# Covering a helical groove on a putative acetyltransferase

## The surface to be covered

The binder covers a patch where two target helices, rich in aromatic and greasy side chains, meet a strand edge and a loop carrying acidic groups. The target is a putative acetyltransferase from Bacillaceae. The binder is a 65-residue minibinder: two helices joined by a long loop. Every structure and every outcome here is computed, not measured: a structure prediction model scores each variant's interface, and that score is all "better" or "worse" means.

Target sequence: MIKKIIEPSQIELDQIMNIWYQANCDAHDFINKRYWAERIEQVRELIPTATLYVFIKANEIVAFIGLAEHFIAGLFVKQQYRGQGIGQQLLQQAMRDQNSLELAVYCDNKQAVTFYQKNNFAIVEEKLDPAVEAMEYRMEWKR

Starting binder, the first parent sequence: VKEEIRKVKQQMLIIWLSAGWRPSKDSPKFREEFSNNNPARRWLEAIDERIDELTKQLKELEAKQ

Predicted structure:
């Protein structure tokens, strides 16, 4: 079940932040988990500024998408719930409510690029991110 | 001023929730030991520096309220 959150409760914030924390720890296992843990509270304070859609299973948030205006800031699915189309359902709900969406993704993230291309996003720009010496795509969808 | 504060907070949110590529154990560039010249360390330092800049902007805007 997808729910749009206008003002997240403390319980909802706890669940969202746990997803954010675990996702970054899993994706960046070479980075000390303390780096992410020490930033949970500052990120938690920023979450209410986003347009939020959450996916609920068994009374628990298992995935979320956060928008800053029409920019997709992040899309996260708990590891055990990946591969079930949940991310696509969240993205499609955001697309129903918006006239356009955009995001940035590194070119080497082939899974993310393919995922967004299958959802009618197009690559509209490519530039070098000098901080990591990696090419980054800007991707767009327009209704 | 309130809309400017919201915009700065949203820029910080984008940084922390980034939809872009993240360094991972499967990336050859980021398999090396973490060091001052390691791209992963530079990525984290760039994040922290940008957040510090935005935090300063946010404090200045909040002082105007």
């Amino acid at each position: 079940m997808i729910k749009k959150i206008i003002e997240p409760s403390q319980i909802e914030l706890d669940q969202i932040m746990n997803i954010w924390y675990q996702a970054n720890c899993d994706a960046h296992d070479f980075i000390n988990k303390r780096y992410w843990a020490e930033r949970i509270e500052q990120v938690r304070e920023l979450i209410p500024t986003a347009t939020l859609y959450v996916f609920i299973k068994a009374n628990e948030i298992v995935a979320f998408i956060g928008l800053a205006e029409h920019f997709i800031a992040g899309l996260f699915v708990k590891q055990q719930y990946r591969g079930q189309g949940i991310g696509q359902q969240l993205l499609q709900q955001a697309m129903r409510d918006q006239n356009s969406l955009e995001l940035a993704v590194y070119c080497d993230n082939k899974q993310a690029v393919t995922f967004y291309q299958k959802n009618n996003f197009a690559i509209v720009e490519e530039k070098l991110d000098p901080a990591v010496e990696a090419m980054e795509y800007r991707m767009e969808w327009k209704r | 001023v309130k809309e400017e504060i919201r915009k700065v907070k949203q820029q910080m949110l984008i940084i922390w929730l980034s939809a872009g590529w993240r360094p991972s154990k499967d990336s050859p560039k980021f398999r090396e030991e973490f060091s001052n010249n390691n791209p992963a360390r530079r990525w984290l330092e760039a994040i922290d520096e940008r957040i510090d800049e935005l935090t300063k902007q946010l404090k200045e805007l909040e002082a105007k309220q």

In this starting model, binder helix 1 lies along target Leu46, Ile47 and Ala68, while helix 2 reaches target Ile31 and Tyr35.

## Where helix 1 runs into the loop

What happens if a positive charge keeps its sign but changes its shape? The mutation is p.Arg22Lys, at the start of the binder's loop, where Arg22 only grazes target His28 and Tyr106. The design holds level in the prediction, and the parent sequence stays. Lys22 gains a hydrogen bond to Tyr106 and salt bridges with Asp129 and Glu136, yet these contacts don't explain why nothing improves.

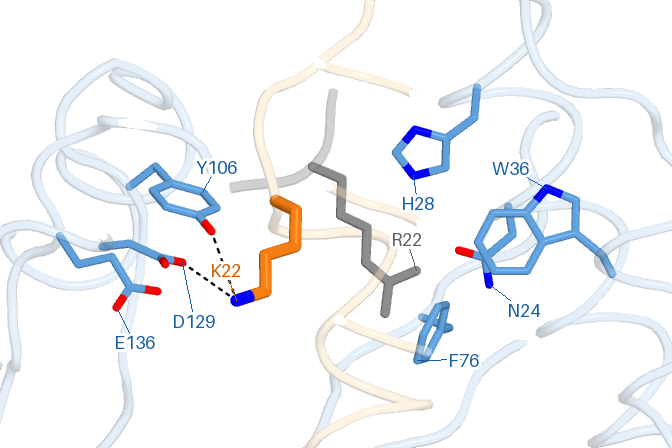
Close-up of p.Arg22Lys with target Tyr106, Asp129 and Glu136; the old side chain is gray, the new one orange and the target's residues blue. Here and below, any dashes link polar atoms that lie close in one sampled model; only those that persist from model to model count as bonds in the text.

Does that lysine fare differently in company? Take p.Ala19Leu/p.Arg22Lys/p.Pro23Thr. Ala19 has no steady contact, and Pro23 offers a backbone hydrogen bond to target His28. Predicted affinity is essentially unchanged, so the parent sequence remains. Leu19 now lies against Trp36 and Lys22 against Tyr106, while Thr23 merely brushes Asn109. Perhaps the added greasy contact offsets the lost backbone bond.

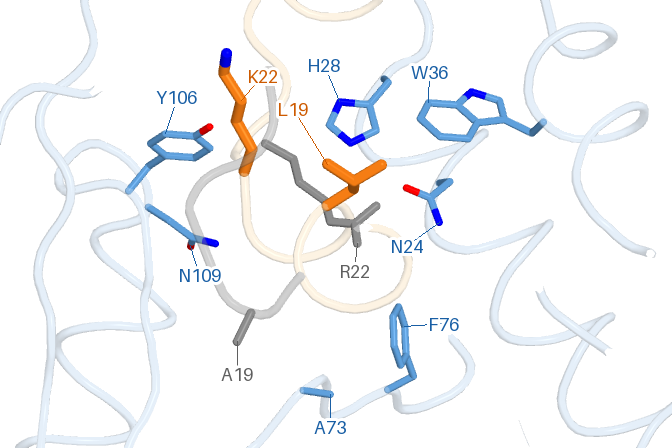
Close-up of p.Arg22Lys and p.Ala19Leu with target His28, Trp36 and Tyr106.

Can the middle of helix 1 take a larger ring? In p.Leu13Phe/p.Pro23His/p.Ile51Val, Leu13 starts out against target Leu46, Ile47 and Ala50, Pro23 has its backbone bond to His28, and Ile51 grazes Gln42. The modelled interaction gets weaker, and the parent sequence is kept. Phe13 actually touches more, adding Gly66, Leu67 and Ala73, and His23 meets Tyr106. The contacts leave the loss unexplained; crowding by the bulkier ring is one possibility.

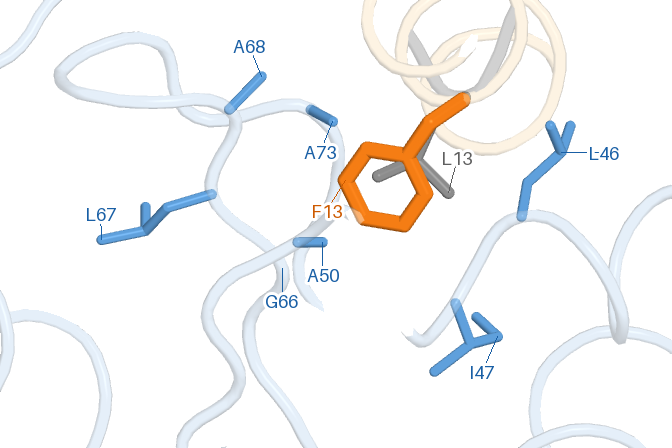
Close-up of p.Leu13Phe with target Leu46, Ile47, Ala50 and Leu67.

How much does an acid on helix 2 matter? Consider p.Ala19Leu/p.Ala46Leu/p.Asp48Ser. Asp48 hydrogen-bonds to target Tyr35 and forms a salt bridge with Arg39; Ala46 only skims Ala131, and Ala19 has no steady partner. The prediction shows no real change, and the parent sequence stands. Ser48 loses all its contacts, while Leu19 reaches Trp36, Leu46 reaches target Ala131, and the whole pose shifts. The two leucines may be paying for the lost charge pair, but the grouping can't prove it.

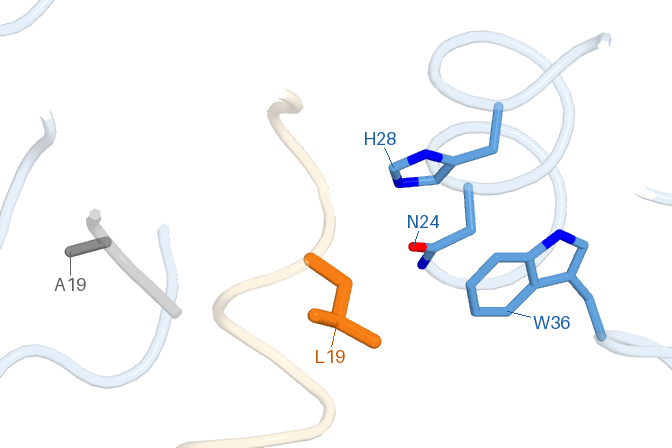
Close-up of p.Ala19Leu with target Asn24, His28 and Trp36, the old binder laid onto the new pose.

## The long loop and helix 2

What if the mutations fall mostly where the binder isn't touching? In p.Ser27Thr/p.Phe30Tyr/p.Arg50Pro, only the binder's Phe30 has steady contacts, with target Phe30 and Val132. This design comes out ahead in the prediction and becomes the new parent sequence. Oddly, none of the three new side chains holds a steady contact. Ser24 now meets target Phe30, but several older contacts vanish, including Lys29's bond to the backbone of Glu133. The contacts don't account for the gain, and no single mutation can claim it.

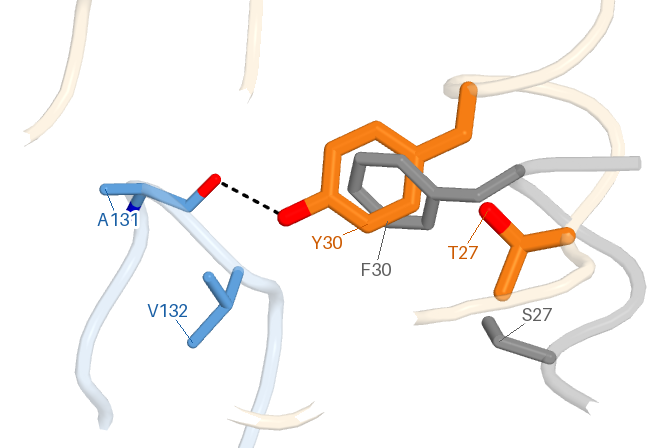
Close-up of p.Phe30Tyr and p.Ser27Thr with target Ala131 and Val132, the old binder laid onto the new pose.

Would greasier side chains serve this loop? The mutations are p.Arg22Met/p.Tyr30Leu/p.Ile47Met. In the parent sequence Arg22 skims a patch that includes target Tyr106 and Asp129, Tyr30 has no steady contact, and Ile47 grazes Tyr35 and Trp36. There is a predicted loss, so the parent sequence stays. The three newcomers make only glancing contacts, and Pro23 leaves Tyr106 and Val132 for Phe30. Losing a positive charge near Asp129 may contribute.

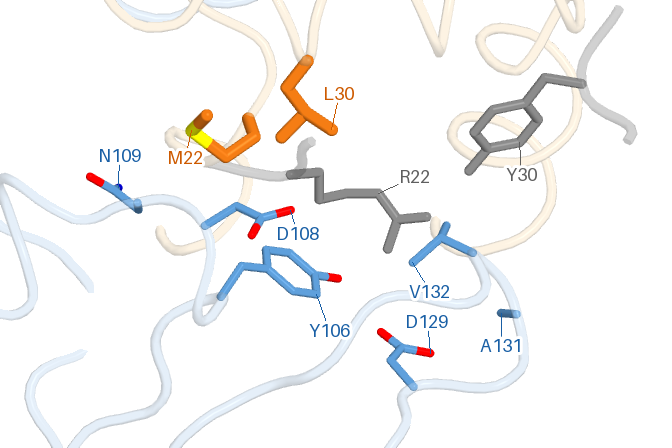
Close-up of p.Arg22Met and p.Tyr30Leu with target Tyr106, Asp108 and Asp129.

## Along helix 1

Does the start of helix 1 need its charges? Try p.Arg6Ile/p.Lys9Thr/p.Arg42His. Arg6 forms a salt bridge with target Glu69, Lys9 lies along Leu46 and Thr49, and Arg42, on helix 2, has no steady contact. The design comes out behind in the prediction; the parent sequence is unchanged. Ile6 touches nothing steadily, Thr9 keeps only Thr49, and His42 finds Val132. An uncharged isoleucine cannot pair with Glu69, which plausibly costs something.

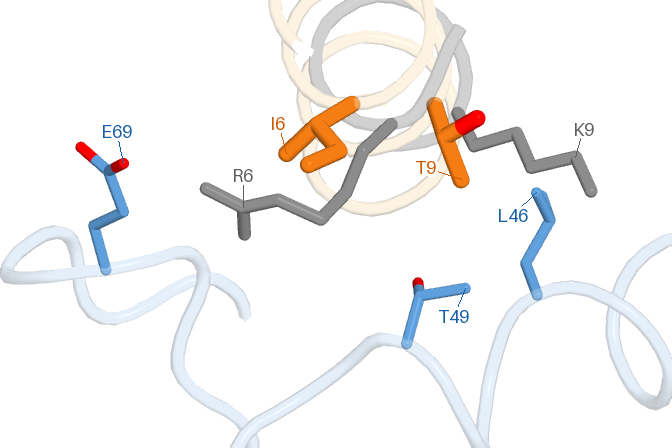
Close-up of p.Lys9Thr and p.Arg6Ile with target Leu46, Thr49 and Glu69.

Does p.Arg22Lys behave differently in the newer parent sequence, where Arg22 brushes target His28, Tyr106, Asp129, Ala131 and Val132? Predicted affinity again stays about where it was, and the parent sequence is retained. Lys22 bonds to Tyr106 and pairs with Asp129. Either residue brings a positive charge, which may be why the exchange is neutral.

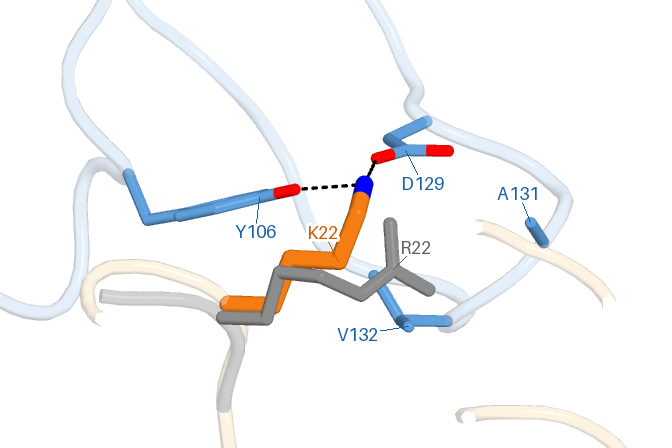
Close-up of p.Arg22Lys with target Tyr106, Asp129, Ala131 and Val132.

How subtle can a change at Leu13 be? In p.Leu13Ile/p.Arg22Val/p.Pro23Gln, Leu13 sits on target Leu46, Ile47 and Ala50, Arg22 lightly touches the acidic patch, and Pro23 rests on Tyr106 and Val132. The predicted loss is large, and the parent sequence holds. Ile13 gives up Ala50, Val22 turns to Ala27, Gln23 has no steady contact, and the pose shifts. Valine's lack of charge may hurt, though the three effects can't be separated.

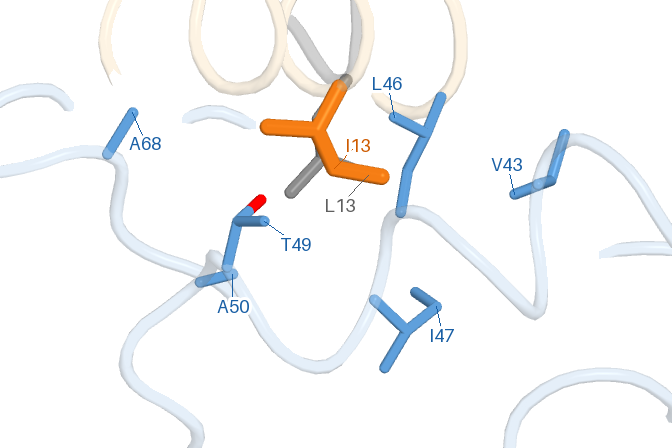
Close-up of p.Leu13Ile with target Leu46, Ile47 and Ala50.

What if the aromatic stretch of helix 1 is rewritten, as p.Trp16Ile/p.Leu17Tyr/p.Trp21Leu? Trp16 is nestled among target Tyr35, Trp36, Arg39, Gln42 and Val43, with a hydrogen bond to Gln42. Leu17 covers Ala73, Gly74 and Phe76; Trp21 makes only light contacts. Predicted affinity is far lower, so the parent sequence stays. The model no longer places the binder with confidence, leaving no new contacts to read. Isoleucine's smaller, non-aromatic side chain may fill Trp16's site poorly.

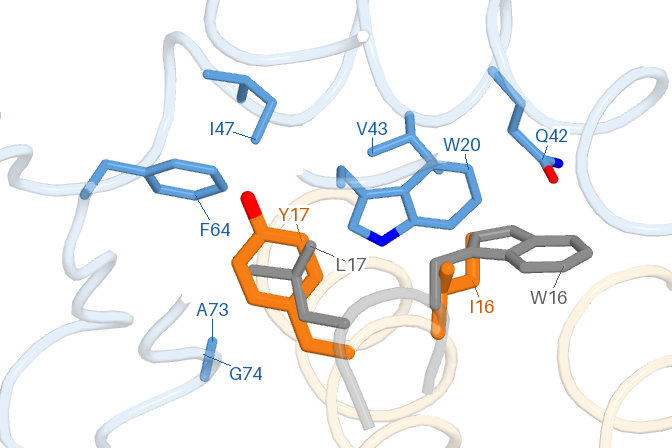
Close-up of p.Trp16Ile and p.Leu17Tyr with target Gln42, Val43, Ala73 and Gly74.

Can a charge sit where Leu13 does? The set is p.Leu13Asp/p.Lys29Gln/p.Ile47Thr. Leu13 touches target Leu46, Ile47 and Ala50, Lys29 has no steady contact, and Ile47 on the binder grazes Tyr35 and Trp36. The modelled interaction gets much weaker, and the parent sequence survives. Again the placement is too uncertain to interpret. A negative charge facing greasy residues is a likely contributor.

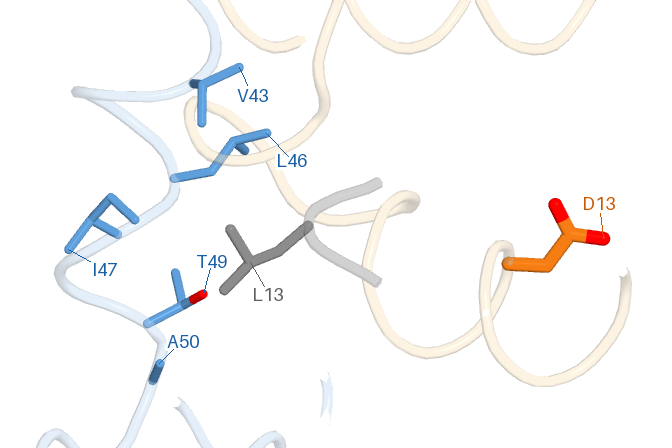
Close-up of p.Leu13Asp with target Leu46, Ile47 and Ala50, the variant laid onto the earlier design's pose.

And Trp16 by itself? The lone mutation p.Trp16Thr removes the ring that meets target Tyr35, Trp36, Arg39, Gln42 and Val43. The design falls far behind in the prediction; the parent sequence remains. Thr16 just skims Trp20, Gln42, Val43 and Leu46. Here the loss belongs to one change, and threonine is probably too small to replace the tryptophan's contacts.

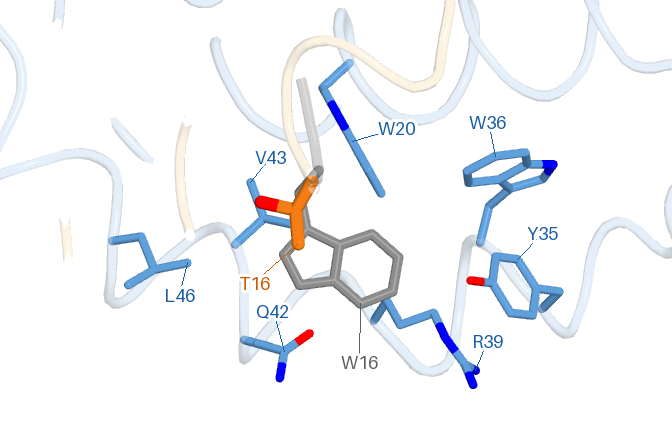
Close-up of p.Trp16Thr with target Tyr35, Trp36, Gln42 and Val43.

## The loop's edge and its neighbors

What does Pro23 contribute on its own? In p.Pro23Asp, the proline resting on target Tyr106 and Val132 becomes an acid. A predicted loss follows, and the parent sequence is kept. Asp23 moves to His28, while Ser24 loses Phe30 and Leu44 loses Ile31. A charged side chain probably suits the Tyr106 and Val132 surface less well.

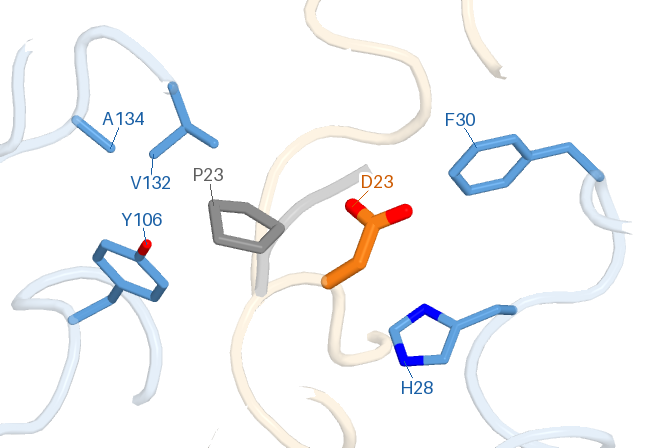
Close-up of p.Pro23Asp with target His28, Tyr106 and Val132.

Is a greasy replacement any kinder? With p.Lys9Arg/p.Pro23Leu/p.Tyr30Leu, Lys9 begins on target Leu46 and Thr49, Pro23 on Tyr106 and Val132, and Tyr30 on nothing steady. Predicted affinity is lower, and the parent sequence goes on. Arg9 keeps both of its partners, Leu23 shifts to His28, and Leu30 stays idle. Lost contact with Tyr106 and Val132 may matter, but the mutations come as a set.

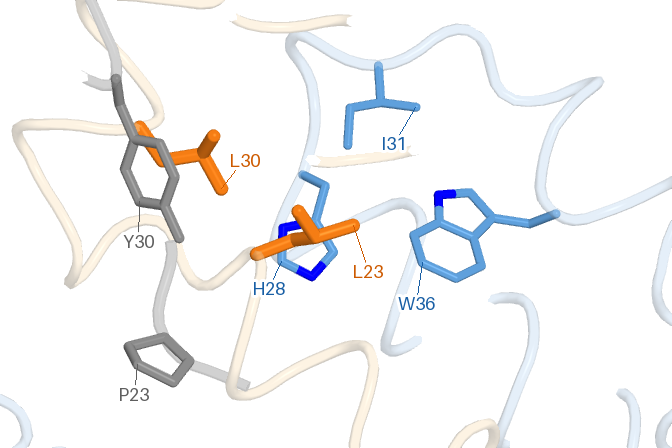
Close-up of p.Pro23Leu and p.Tyr30Leu with target His28, Ile31 and Trp36, the old binder laid onto the new pose.

Should a large aromatic stay where it touches little? The mutation is p.Trp21Asn, at the end of helix 1, where Trp21 lightly meets target His28, Leu75, Tyr106 and Asn109. The modelled interaction gets stronger, and this design becomes the parent sequence. Asn21 merely brushes Tyr106, so new contacts aren't the explanation. A polar side chain may simply be more at ease than a big greasy one in a loosely covered spot.

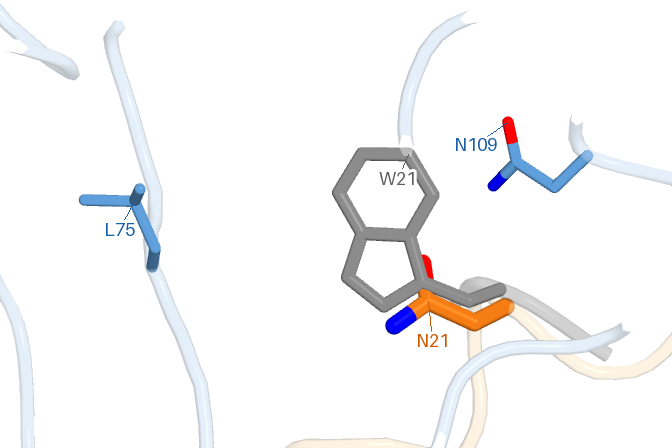
Close-up of p.Trp21Asn with target Leu75 and Asn109.

Does the small serine next to Pro23 earn its place? In p.Ser24Gly/p.Lys29Ile/p.Pro50Glu, Ser24 hydrogen-bonds to target His28 and touches Phe30, Lys29 grazes Asp29, and Pro50 contacts nothing. The design comes out behind, leaving the parent sequence in place. Gly24 only grazes those two residues, and Ile29 and Glu50 find no steady partner. Glycine has no side chain to make serine's bond, a plausible part of the loss.

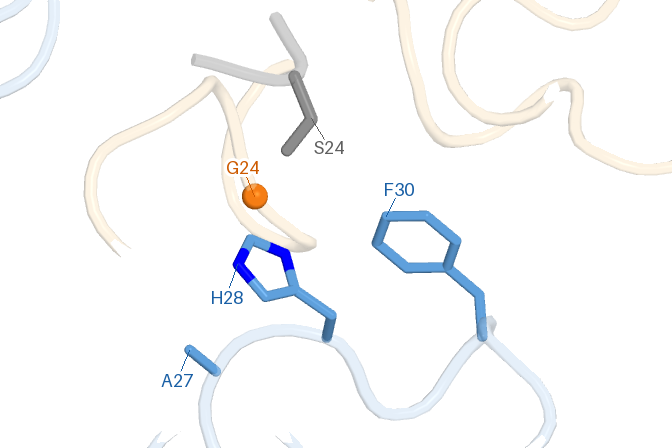
Close-up of p.Ser24Gly with target Ala27, His28 and Phe30, the old binder laid onto the new pose.

The best design overall is therefore the one that added p.Trp21Asn to p.Ser27Thr/p.Phe30Tyr/p.Arg50Pro, with a predicted gain over the start.

Final binder: VKEEIRKVKQQMLIIWLSAGNRPSKDTPKYREEFSNNNPARRWLEAIDEPIDELTKQLKELEAKQ

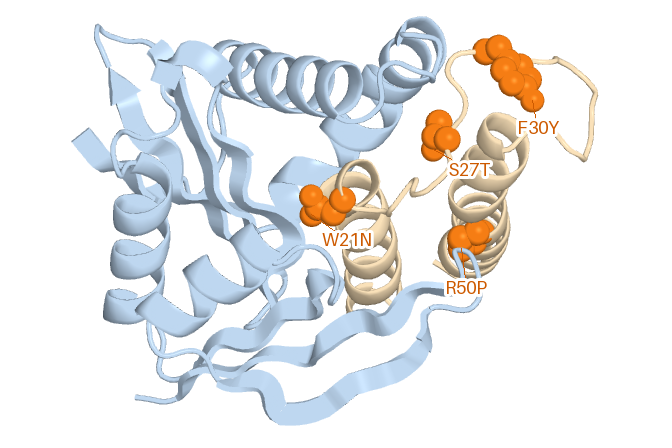
The whole final complex, target pale blue and binder pale orange, with the side chains that differ from the start as orange spheres.

## What this target wants from a binder

The predictions favor a large aromatic at binder position 16, set among target Tyr35, Trp36, Gln42 and Val43; this is the clearest lesson, since threonine alone costs so much. They favor leucine at 13 against Leu46, Ile47 and Ala50: phenylalanine, isoleucine and aspartate all came in losing groups, so each one's share is uncertain. Position 22 accepts arginine or lysine near Asp129, while uncharged replacements appeared only in losing sets.

Proline is favored at 23, where aspartate alone does worse, and serine is tentatively favored at 24 beside His28. At 21, asparagine beats tryptophan. Asp48 pairs with Arg39, yet its loss alongside two added leucines was neutral, so its need is unproven. The trio at 27, 30 and 50 helps as a set for reasons the contacts don't show.

What to avoid, then, is shrinking Trp16, placing a negative charge at 23 and, more tentatively, placing one at 13 or removing the positive charge at 22. Whether any of these designs truly binds remains unknown.